Target, a DUF4397 domain-containing protein from Haloarculaceae: MADSTLLRIGHCCPDAPNVDVSVDGTTRFEEVEYATLSDYATVDSGDHEVAIAPAGSVATVVETTVTLSPDAAYTVLATGLITDIEATALRDDSSEIPPNVAHVRLVHTSPDAPSISLDVGETSSVAEAVDFREASEYRPVEAGTYDLSFRPTDRGRVDFELDGITFDGGTAYSAIALGQLEAGTFAAVVEADAVELVAPEE
Starting nanobody, numbered sequentially from its first residue: QVQLVESGGGLVQSGDSLRLSCTASGRTPVIPKMGWYRQAPGKRRELVADITIGGYTKYADSVKGRFTISRDNTKDTVYLQMNSLKPEDTAVYYCNAREVSYKRDYWGKGTQVTVSS

A model of the two together, with the target as the first chain:
């Protein structure tokens, strides 16, 4: 019945230009800027060749195959420095979230940071020691507004904090660490996941 | 809060050069893109040039070859070197910084550039 799925692209390469992303040889995402995620696009399920190139260039720098399940949502991130760009594929899941709870995961895309932990407010540890190019599992957090702390695991380094981040109930979020510690550009963005997925009810 | 402080505007004659600078200060998280926009009387604000943290530039067609944007990431400062100025370049020039953690754009107060014939 449904043999399509949702796909979005994120640009997490701090030293790369804007990128174009093609799926099976057709450009589907253009001029994706660093530290942004595209809108979701509808694509067929199954195996697809995803290629990443500098915007306006035909010279791809990454080609990979991703396997997309039907009726799902995926985020593919361009990660690393320009000399070592890879596609990092994540399955997004906003299903079965109670209305007073958000699901939150940490996605580590900072190429020179050690593993990173994420605290939400004073009492919720969402992720512990997540490695570069990996994502934690989603963890439940009560809906509300929190200060977030991203803690690289090497001692003596200052945590990165985002103040006043609101997690709405019934919603999944990715907290994406990106940038470079050495360059002083380490930061994070928080994005809602799979918000455009049409729930099959009624 | 991020504050943008512009300098370098003024009155010059056609063919002259000016150099604008803009420094971001305050608690400045990552600023992936900084740039310059301009607004002439009765017109909409338009992009002149921007530059990413990685050094990648974009220019409006009307200024290509005459203007050069550059950026010093250690000082969070962006520069616009404006050569071969024309009366058509007369406008208020605004510094812009896009910050991604809170998804905010910041704007300077603007600096007037006036090019007489």
């Amino acid at each position: 019945m449904a043999d399509s799925t949702l796909l979005r692209i994120g640009h997490c390469c701090p030293d790369a230009p804007n990128v174009d992303v093609s799926v099976d040889g057709t450009t589907r995402f253009e001029e994706v800027e660093y530290a942004t995620l595209s809108d979701y696009a509808t694509v067929d399920s199954g195996d697809h060749e995803v290629a990443i190139a500098p915007a306006g260039s035909v010279a791809t720098v990454v080609e990979t195959t991703v396997t997309l399940s039907p009726d799902a949502a995926y985020t593919v991130l361009a990660t690393g420095l320009i000399t070592d760009i890879e596609a990092t594929a994540l399955r997004d899941d906003s299903s079965e979230i109670p209305p007073n709870v958000a699901h939150v995961r940490l996605v580590h895309t900072s190429p020179d940071a050690p593993s990173i932990s994420l605290d939400v407010g004073e009492t919720s540890s969402v992720a512990e020691a997540v490695d570069f190019r990996e994502a934690s599992e989603y963890r439940p957090v009560e809906a509300g507004t929190y200060d977030l702390s991203f803690r690289p695991t090497d001692r003596g380094r200052v945590d990165f904090e985002l103040d006043g981040i609101t997690f709405d109930g019934g919603t999944a979020y990715s907290a994406i660490a990106l940038g470079q510690l050495e360059a002083g550009t380490f930061a994070a963005v928080v994005e809602a996941d799979a918000v455009e997925l049409v729930a099959p009810e009624e | 809060q991020v504050q943008l402080v512009e300098s370098g505007g003024g009155l010059v004659q056609s063919g002259d050069s000016l150099r604008l600078s803009c420094t971001a200060s305050g608690r400045t998280p990552v600023i992936p893109k900084m740039g310059w926009y301009r607004q002439a009387p009765g017109k909409r604000r338009e992009l002149v040039a921007d530059i990413t943290i990685g050094g990648y530039t974009k220019y409006a067609d009307s200024v290509k070859g005459r203007f050069t944007i550059s950026r010093d990431n250690t000082k969070d400062t962006v520069y616009l070197q404006m050569n071969s100025l024309k009366p058509e370049d007369t406008a208020v020039y605004y510094c812009n910084a896009r910050e991604v953690s809170y998804k905010r754009d910041y704007w300077g107060k603007g600096t007037q550039v006036t090019v007489s014939s």
Every structure and every outcome below is computed; no experiment has checked any of them, and whether any of these designs really binds is unknown.

### Variant 1: Y56V, S101Y, Y102M

What happens when binder Y56 in CDR2 becomes a small aliphatic residue, while in CDR3 S101 gains an aromatic ring and Y102 loses one?

Result: The combination is predicted to be harmful, so the starting design remains the working design. There, Y56 packs against target A16 and P17, the S101 side chain hydrogen-bonds to the backbone of target A188, and Y102 covers target L162 while its side chain hydrogen-bonds to the backbone of target D163. The model finds no dependable placement for the variant, so its new contacts cannot be read. Losing two aromatic rings may contribute, but three substitutions arrive together and none can be singled out.

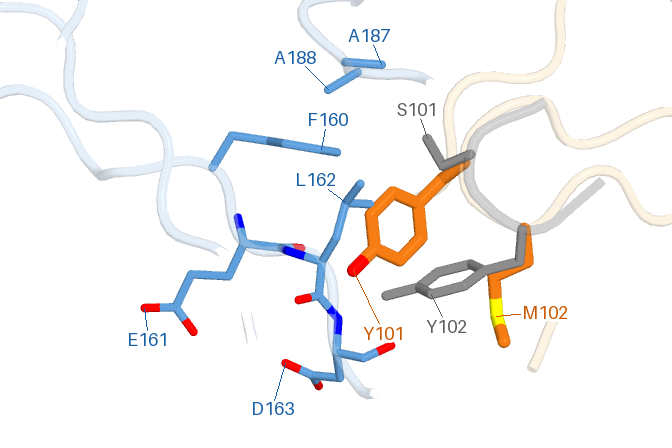
S101Y and Y102M laid onto the working design's pose, with the old side chains in gray, the new ones in orange and target residues, including L162, D163 and A188, in blue. These views use one predicted model apiece and draw its polar contacts as dashes; the text goes by what most predictions agree on, which may be fewer bonds.

### Variant 2: R27H, V30Y, Y56I

Can CDR1 take histidine at position 27 and tyrosine at position 30 while CDR2 exchanges Y56 for isoleucine?

Result: This set is predicted to be harmful, and none of it is kept. In the working design, R27 only grazes target D163, V30 sits against target A187, and Y56 rests on target A16 and P17. The variant's own arrangement is too uncertain to interpret. One possible factor is size: tyrosine is much bulkier than the valine it replaces beside A187. The test does not separate that from the other two changes.

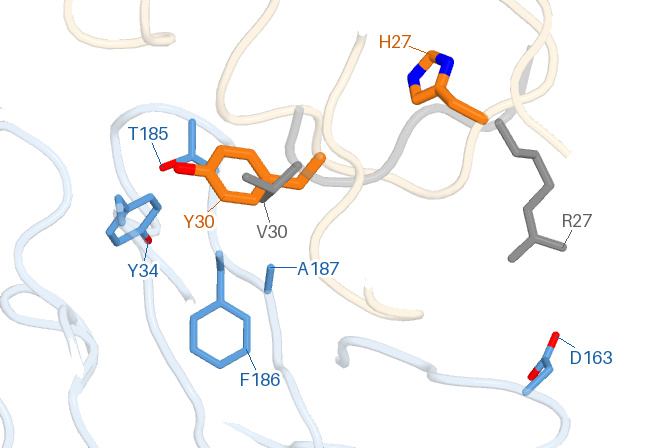
R27H and V30Y in CDR1, near target D163 and A187.

### Variant 3: G54H, Y56V

Two CDR2 positions change here: G54 gains an imidazole ring and Y56 shrinks to valine. Does the loop tolerate the exchange?

Result: It is predicted to be harmful, and the working design stands. Before the change, G54 has only slight contact with target P14, while Y56 packs on target A16 and P17. Afterward, the predicted pose is not reliable enough to say what either new residue touches. Valine offers less surface than tyrosine for covering A16 and P17, which may matter, although H54 could equally be responsible.

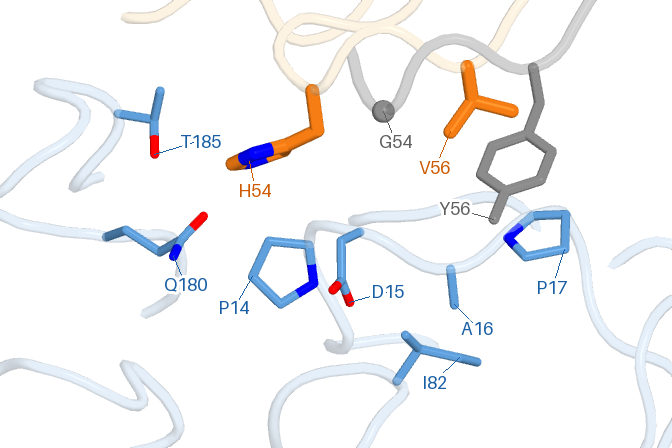
G54H and Y56V in CDR2, facing target P14, D15, A16 and P17.

### Variant 4: Y102N

What does the CDR3 residue Y102 contribute? Here it alone is replaced, by the smaller, polar asparagine.

Result: Y102N is predicted to be harmful, and because nothing else changes, the effect belongs to this position. Y102 packs on target L162, and its side chain hydrogen-bonds to the backbone of target D163. No trustworthy position emerges for N102. A likely reason is that asparagine has no aromatic ring to cover the hydrophobic L162. Y102 is retained.

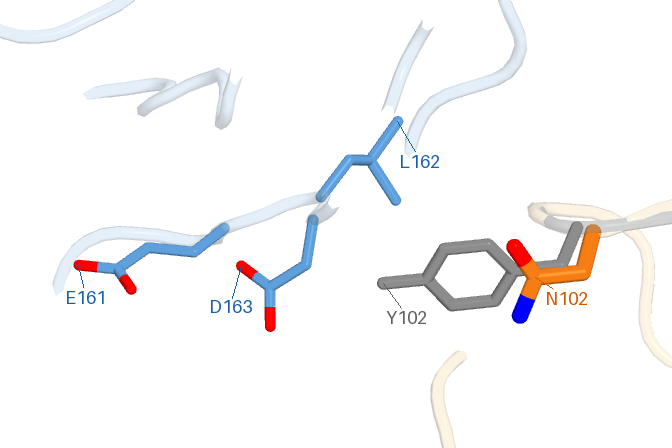
Y102N laid onto the working design's pose, beside target E161, L162 and D163.

### Variant 5: R27E, Y56P, Y102E

How does the design respond to acidic residues at position 27 in CDR1 and position 102 in CDR3, with proline at position 56 in CDR2?

Result: The trio is predicted to be harmful and is dropped. The working design has R27 just reaching target D163, Y56 against target A16 and P17, and Y102 engaging both L162 and the backbone of D163 on the target. The variant yields no interpretable interface. Placing negative charge near the acidic D163 is probably unfavorable, but the contribution of P56 cannot be separated out.

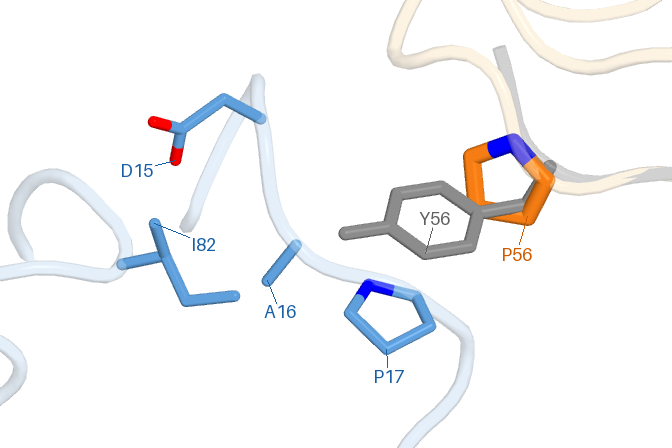
Y56P laid onto the working design's pose, near target D15, A16 and P17.

### Variant 6: P29G

P29 lies in CDR1. What follows if this rigid residue becomes glycine, with no other change?

Result: P29G is predicted to be strongly helpful and is carried forward into the working design. The residue itself does little at the interface: P29 has no lasting target contact, and G29 merely brushes target F160. The differences appear elsewhere. P32 now packs on target E33, and the Y56 side chain gains a hydrogen bond to the backbone of target D15, while V30 leaves target A187 and V100 leaves target V189. Glycine is more flexible than proline, so CDR1 may be freer to settle against the target.

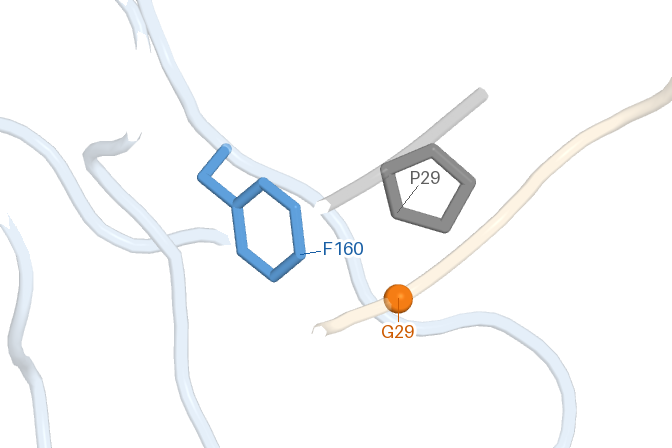
P29G in CDR1, close to target F160.

### Variant 7: R27K, I31L, V100I

All three of these substitutions are conservative: R27K and I31L in CDR1, V100I in CDR3. Does keeping the general chemistry keep the predicted binding?

Result: No; the set is predicted to be strongly harmful, and all three are discarded. In the working design, R27 now forms salt bridges with target E161 and D163, and its side chain also hydrogen-bonds to the backbone of E161. K27 holds none of these contacts steadily. I100 packs on target A35 and V189, where V100 touches only A35, and position 31 has no steady contact either way. V30 shifts from A35 to T185 and A187, while P32 loses E33 and N73 loses T185. The weakened charge pairing at position 27 is one plausible cause, though not an isolated one.

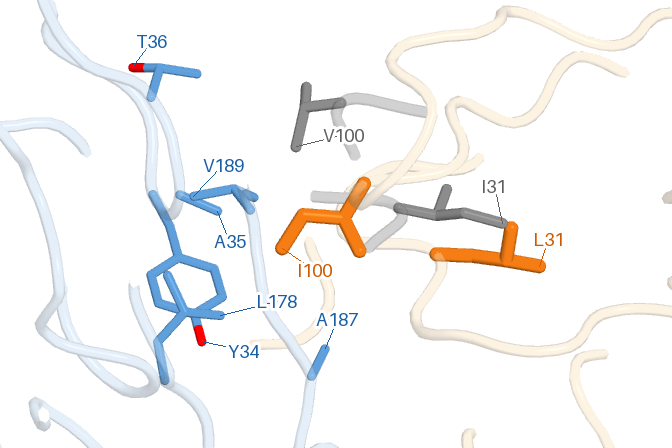
I31L and V100I, with target A35, T36, A187 and V189 nearby.

### Variant 8: R27K, T28I

Lysine returns at position 27, this time beside isoleucine at position 28, also in CDR1. Does the new partner alter the verdict?

Result: This pair is predicted to be helpful, and both substitutions join the working design. R27 pairs with target E161 and D163; K27 keeps the salt bridge with D163 but gives up its contacts with E161. At position 28, threonine and isoleucine alike only skim target F160. The contacts therefore do not explain the gain. They do show that lysine can keep a charge pairing here, and that R27K is unlikely to account for the previous result by itself.

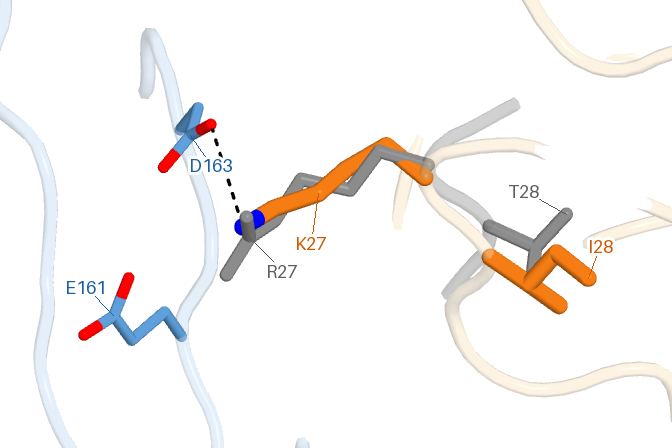
R27K and T28I in CDR1, near target E161 and D163.

### Variant 9: K27I, R98M, V100I

What if two positively charged residues, K27 in CDR1 and R98 in CDR3, become hydrophobic while V100 grows to isoleucine?

Result: The change is predicted to be strongly harmful, and the working design is left as it was. K27 makes a salt bridge with target D163, R98 makes one with target E33, and V100 packs on target A35. The variant gives no settled pose to compare. Neither isoleucine nor methionine carries a charge, so both salt bridges must be lost, which is the likeliest reason. V100I may add to the harm.

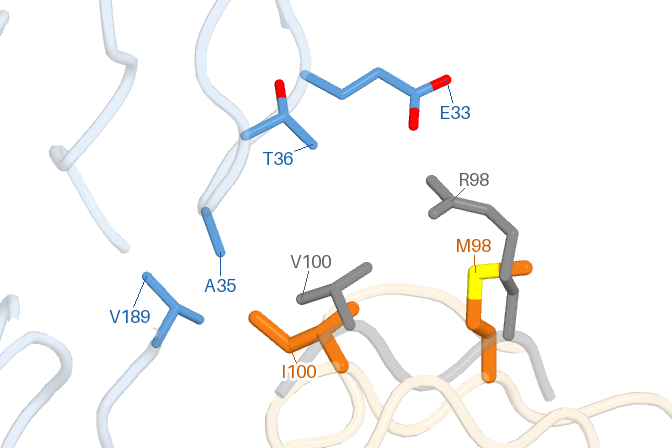
R98M and V100I in CDR3, near target E33, A35 and V189.

### Variant 10: K27G, R98K

Here K27 loses its side chain altogether, while R98 is swapped for another positively charged residue. Is charge at position 98 enough?

Result: The pair is predicted to be strongly harmful and goes no further. Previously, K27 is bridged to target D163 and R98 to target E33. Where the new residues would sit is unclear. Glycine cannot replace the charge lost at position 27, which probably matters, but lysine may also be a poor stand-in for R98. The two effects are not separated.

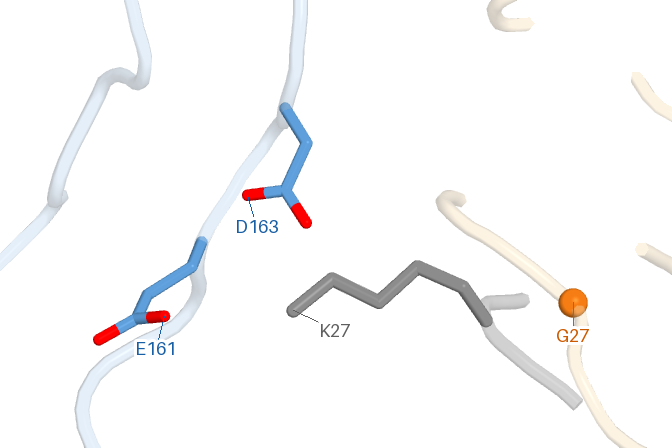
K27G laid onto the working design's pose, beside target E161 and D163.

### Variant 11: Y56I, R98S

Can CDR2 manage with isoleucine at position 56 while CDR3 carries a small, neutral serine at position 98?

Result: Together these are predicted to be strongly harmful, so Y56 and R98 stay. Y56 packs on target A16 and P17, and its side chain hydrogen-bonds to the backbone of D15; I56 keeps only P17. R98 has a salt bridge with target E33, whereas S98 has no steady partner. K27 picks up packing on target E161, which evidently does not compensate. Loss of the charge pairing with E33 is a reasonable explanation, shared with the thinner contact at position 56.

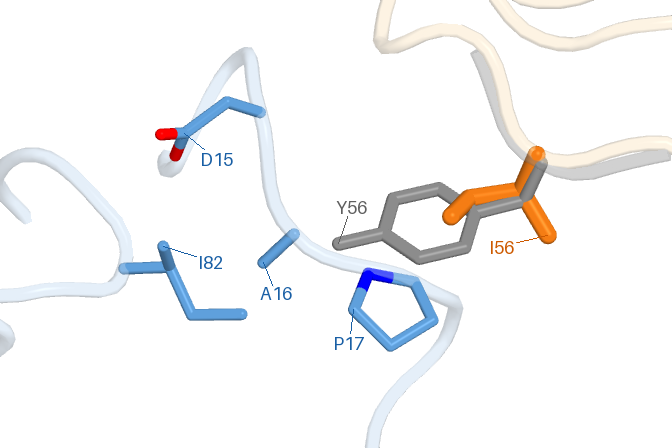
Y56I in CDR2, near target D15, A16 and P17.

### Variant 12: I28F, G54A, E99D

Three modest substitutions are spread over the loops: I28F in CDR1, G54A in CDR2 and E99D in CDR3. What do they add up to?

Result: The set is predicted to be helpful, and all three are carried forward. F28, like I28, has only light contact with target F160, and position 99 has no steady contact before or after. The visible change is at position 54, where glycine only grazes target P14 and D15 but alanine packs on D15. That small added side chain may help, though the other two substitutions could share the credit.

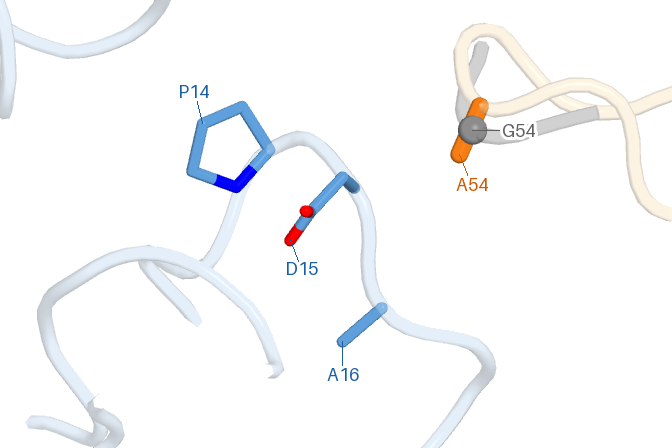
G54A in CDR2, next to target P14, D15 and A16.

### Variant 13: A54L, R98Y, S101D

If alanine fits at position 54, does a larger leucine, tried here with tyrosine at position 98 and aspartate at position 101 in CDR3?

Result: The combination is predicted to be strongly harmful and is set aside. Some contacts increase: L54 packs on target P14 and Y34, while D101 packs on L162 and V189 and its side chain hydrogen-bonds to the backbone of V190. Against that, D101 gives up A188, L54 gives up D15, and Y98 has no steady contact in place of R98's salt bridge with target E33. I53 also loses T185. The missing charge pair at position 98 is a plausible cause, but L54 and D101 remain suspects.

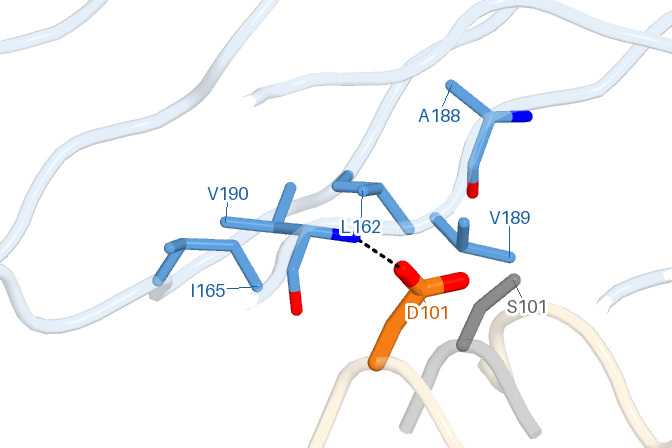
S101D in CDR3, near target L162, A188, V189 and V190.

### Variant 14: K33G, Y56D, Y102T

What if K33 in CDR1, Y56 in CDR2 and Y102 in CDR3 all give way to smaller residues?

Result: This is predicted to be strongly harmful, leaving the working design unchanged. K33 by now only skims target E33, so G33 gives up little visible contact. D56 keeps P17 and hydrogen-bonds through its side chain to the backbone of target N18, but loses A16 and D15. Y102 packs on target L162, D163 and I165; T102 holds none of them. K27 gains a salt bridge with target E161, while A54 loses D15. The missing aromatic cover at position 102 probably contributes, in line with Y102N alone.

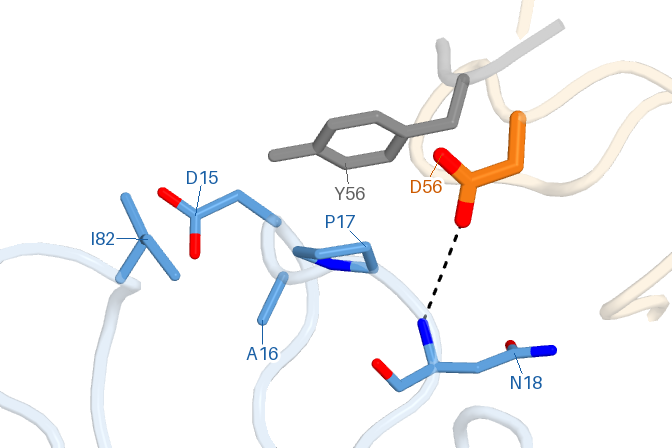
Y56D in CDR2, near target A16, P17 and N18.

### Variant 15: F28P, Y56F

Does position 56 need its hydroxyl group? Phenylalanine removes it but keeps the ring, and F28 in CDR1 becomes proline at the same time.

Result: The pair is predicted to be harmless, with little change either way, and the working design is kept. F56 still packs on target A16 and P17 but lacks the hydrogen bond to the D15 backbone. P28 grazes target F160 much as F28 does. K27 gains a salt bridge with target E161, and Y102 no longer packs on D163. The retained aromatic ring may be why F56 is tolerated, although a compensating effect from P28 is possible.

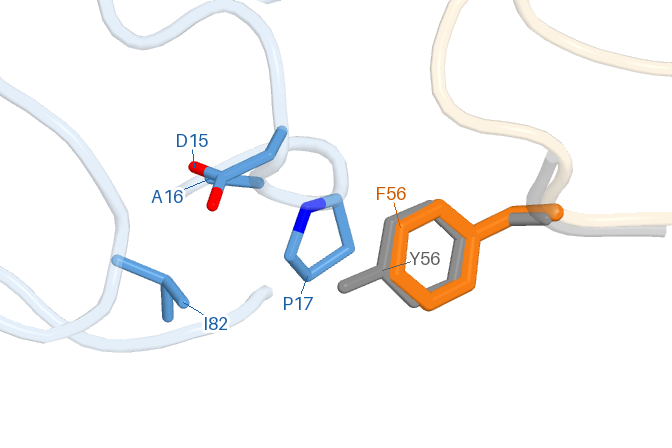
Y56F in CDR2, facing target D15, A16 and P17.

### Variant 16: Y56E

Now position 56 changes alone, from tyrosine to glutamate. Can a flexible, acidic side chain serve in CDR2?

Result: Y56E is predicted to be harmful, and this time the effect belongs to position 56 alone. E56 still packs on target P17 but loses A16 and the hydrogen bond to the D15 backbone. Glutamate lacks an aromatic ring and brings a charge to a surface that Y56 covers mainly by packing, which is the likely problem. Tyrosine stays.

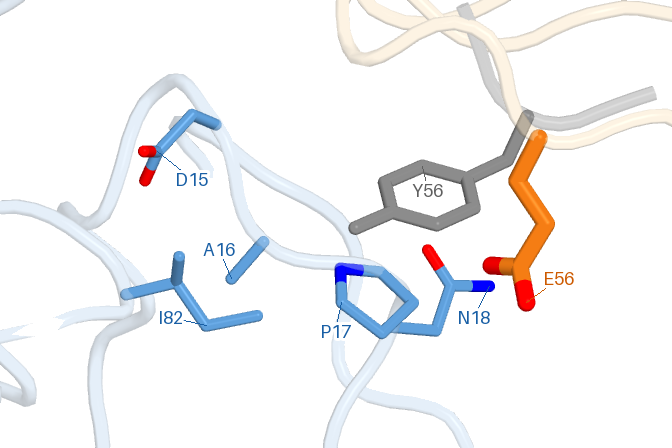
Y56E in CDR2, near target D15, A16 and P17.

### Variant 17: Y56W, S101N

Would a larger aromatic residue suit position 56, with asparagine replacing S101 in CDR3?

Result: The pair is predicted to be strongly harmful and is not adopted. Yet W56 keeps everything Y56 has: packing on target A16 and P17, and a side-chain hydrogen bond to the D15 backbone. N101 keeps the A188 backbone bond, adds one to V190, and packs on L162 and V189. The only listed loss is V100's packing on target A35. These contacts do not account for so large a drop, and neither substitution can be blamed separately.

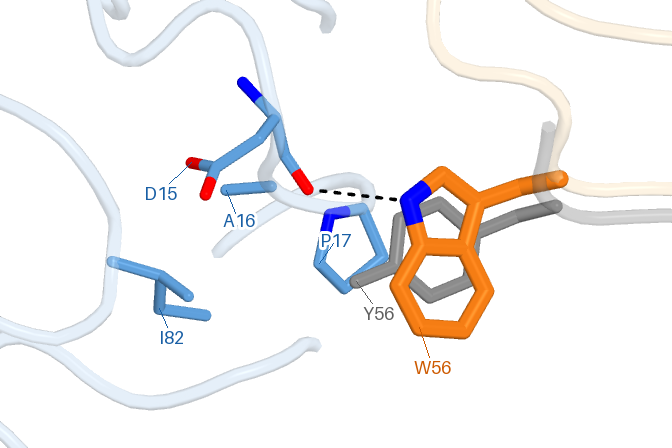
Y56W in CDR2, against target D15, A16 and P17.

### Variant 18: K27R

Arginine was the original residue at position 27. What does restoring it do now that the rest of CDR1 has changed?

Result: K27R is predicted to be harmless, making almost no difference, so K27 stays. K27 has a salt bridge with target D163 and a side-chain hydrogen bond to the backbone of E161. R27 forms salt bridges with both acids and packs on D163. Both residues are positively charged, which probably explains why they are interchangeable here.

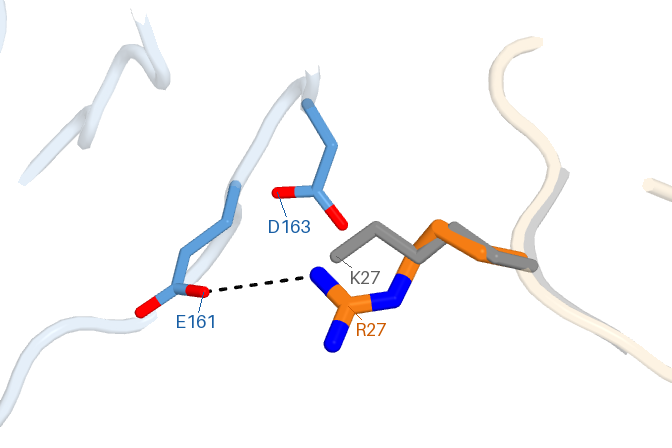
K27R in CDR1, beside target E161 and D163.

### The design that remains

The overall best is the working design set by I28F, G54A and E99D, on top of P29G and R27K. Relative to the start, it carries K27, F28, G29, A54 and D99, and its predicted binding is far better.

Final nanobody: QVQLVESGGGLVQSGDSLRLSCTASGKFGVIPKMGWYRQAPGKRRELVADITIAGYTKYADSVKGRFTISRDNTKDTVYLQMNSLKPEDTAVYYCNARDVSYKRDYWGKGTQVTVSS

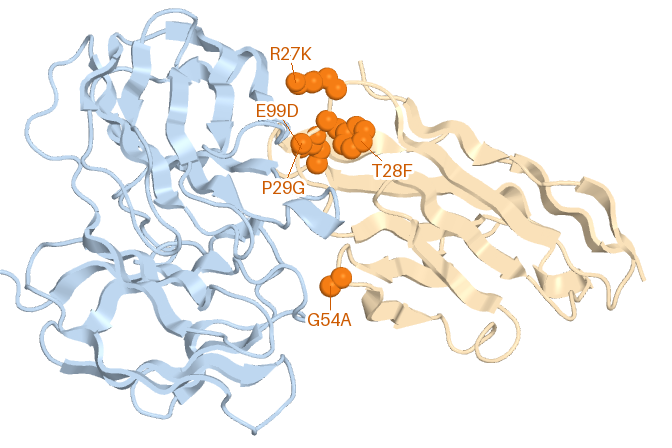
The whole final complex, with the target in pale blue, the binder in pale orange and the side chains that differ from the start as orange spheres.

### What this target wants from a binder

The predictions favor an aromatic residue at position 102, set against target L162, D163 and I165. Asparagine fails there on its own, and every other replacement tried belongs to a harmful set. Position 56 also favors an aromatic ring over target A16 and P17. Glutamate alone is harmful, while phenylalanine is tolerated alongside F28P, so the hydroxyl looks less important than the ring. Tryptophan remains unresolved.

The target's acidic residues favor positive charge. At position 27, lysine and arginine serve equally well in the final setting, facing E161 and D163; the neutral and acidic replacements all appear in harmful sets. At position 98, arginine pairs with E33, and every set that replaces it is strongly harmful, even the one using lysine, though never in isolation. K103 pairs with E191 but is never varied.

Glycine at position 29 has the clearest single benefit, despite scarcely touching the target, so loop flexibility may matter as much as contact. Alanine at position 54 sits in a helpful set, while histidine and leucine sit in harmful ones, which hints at a preference for something small. Position 28 seems permissive. V100 and S101 are best left alone for now: each replacement comes in a harmful set, even where contacts are gained.

What the predictions advise against is removing the rings at 56 and 102, putting acids near D163, or giving up positive charge at 27 and 98. They also caution against judging a variant by its number of contacts, since several gain contacts and still fare worse.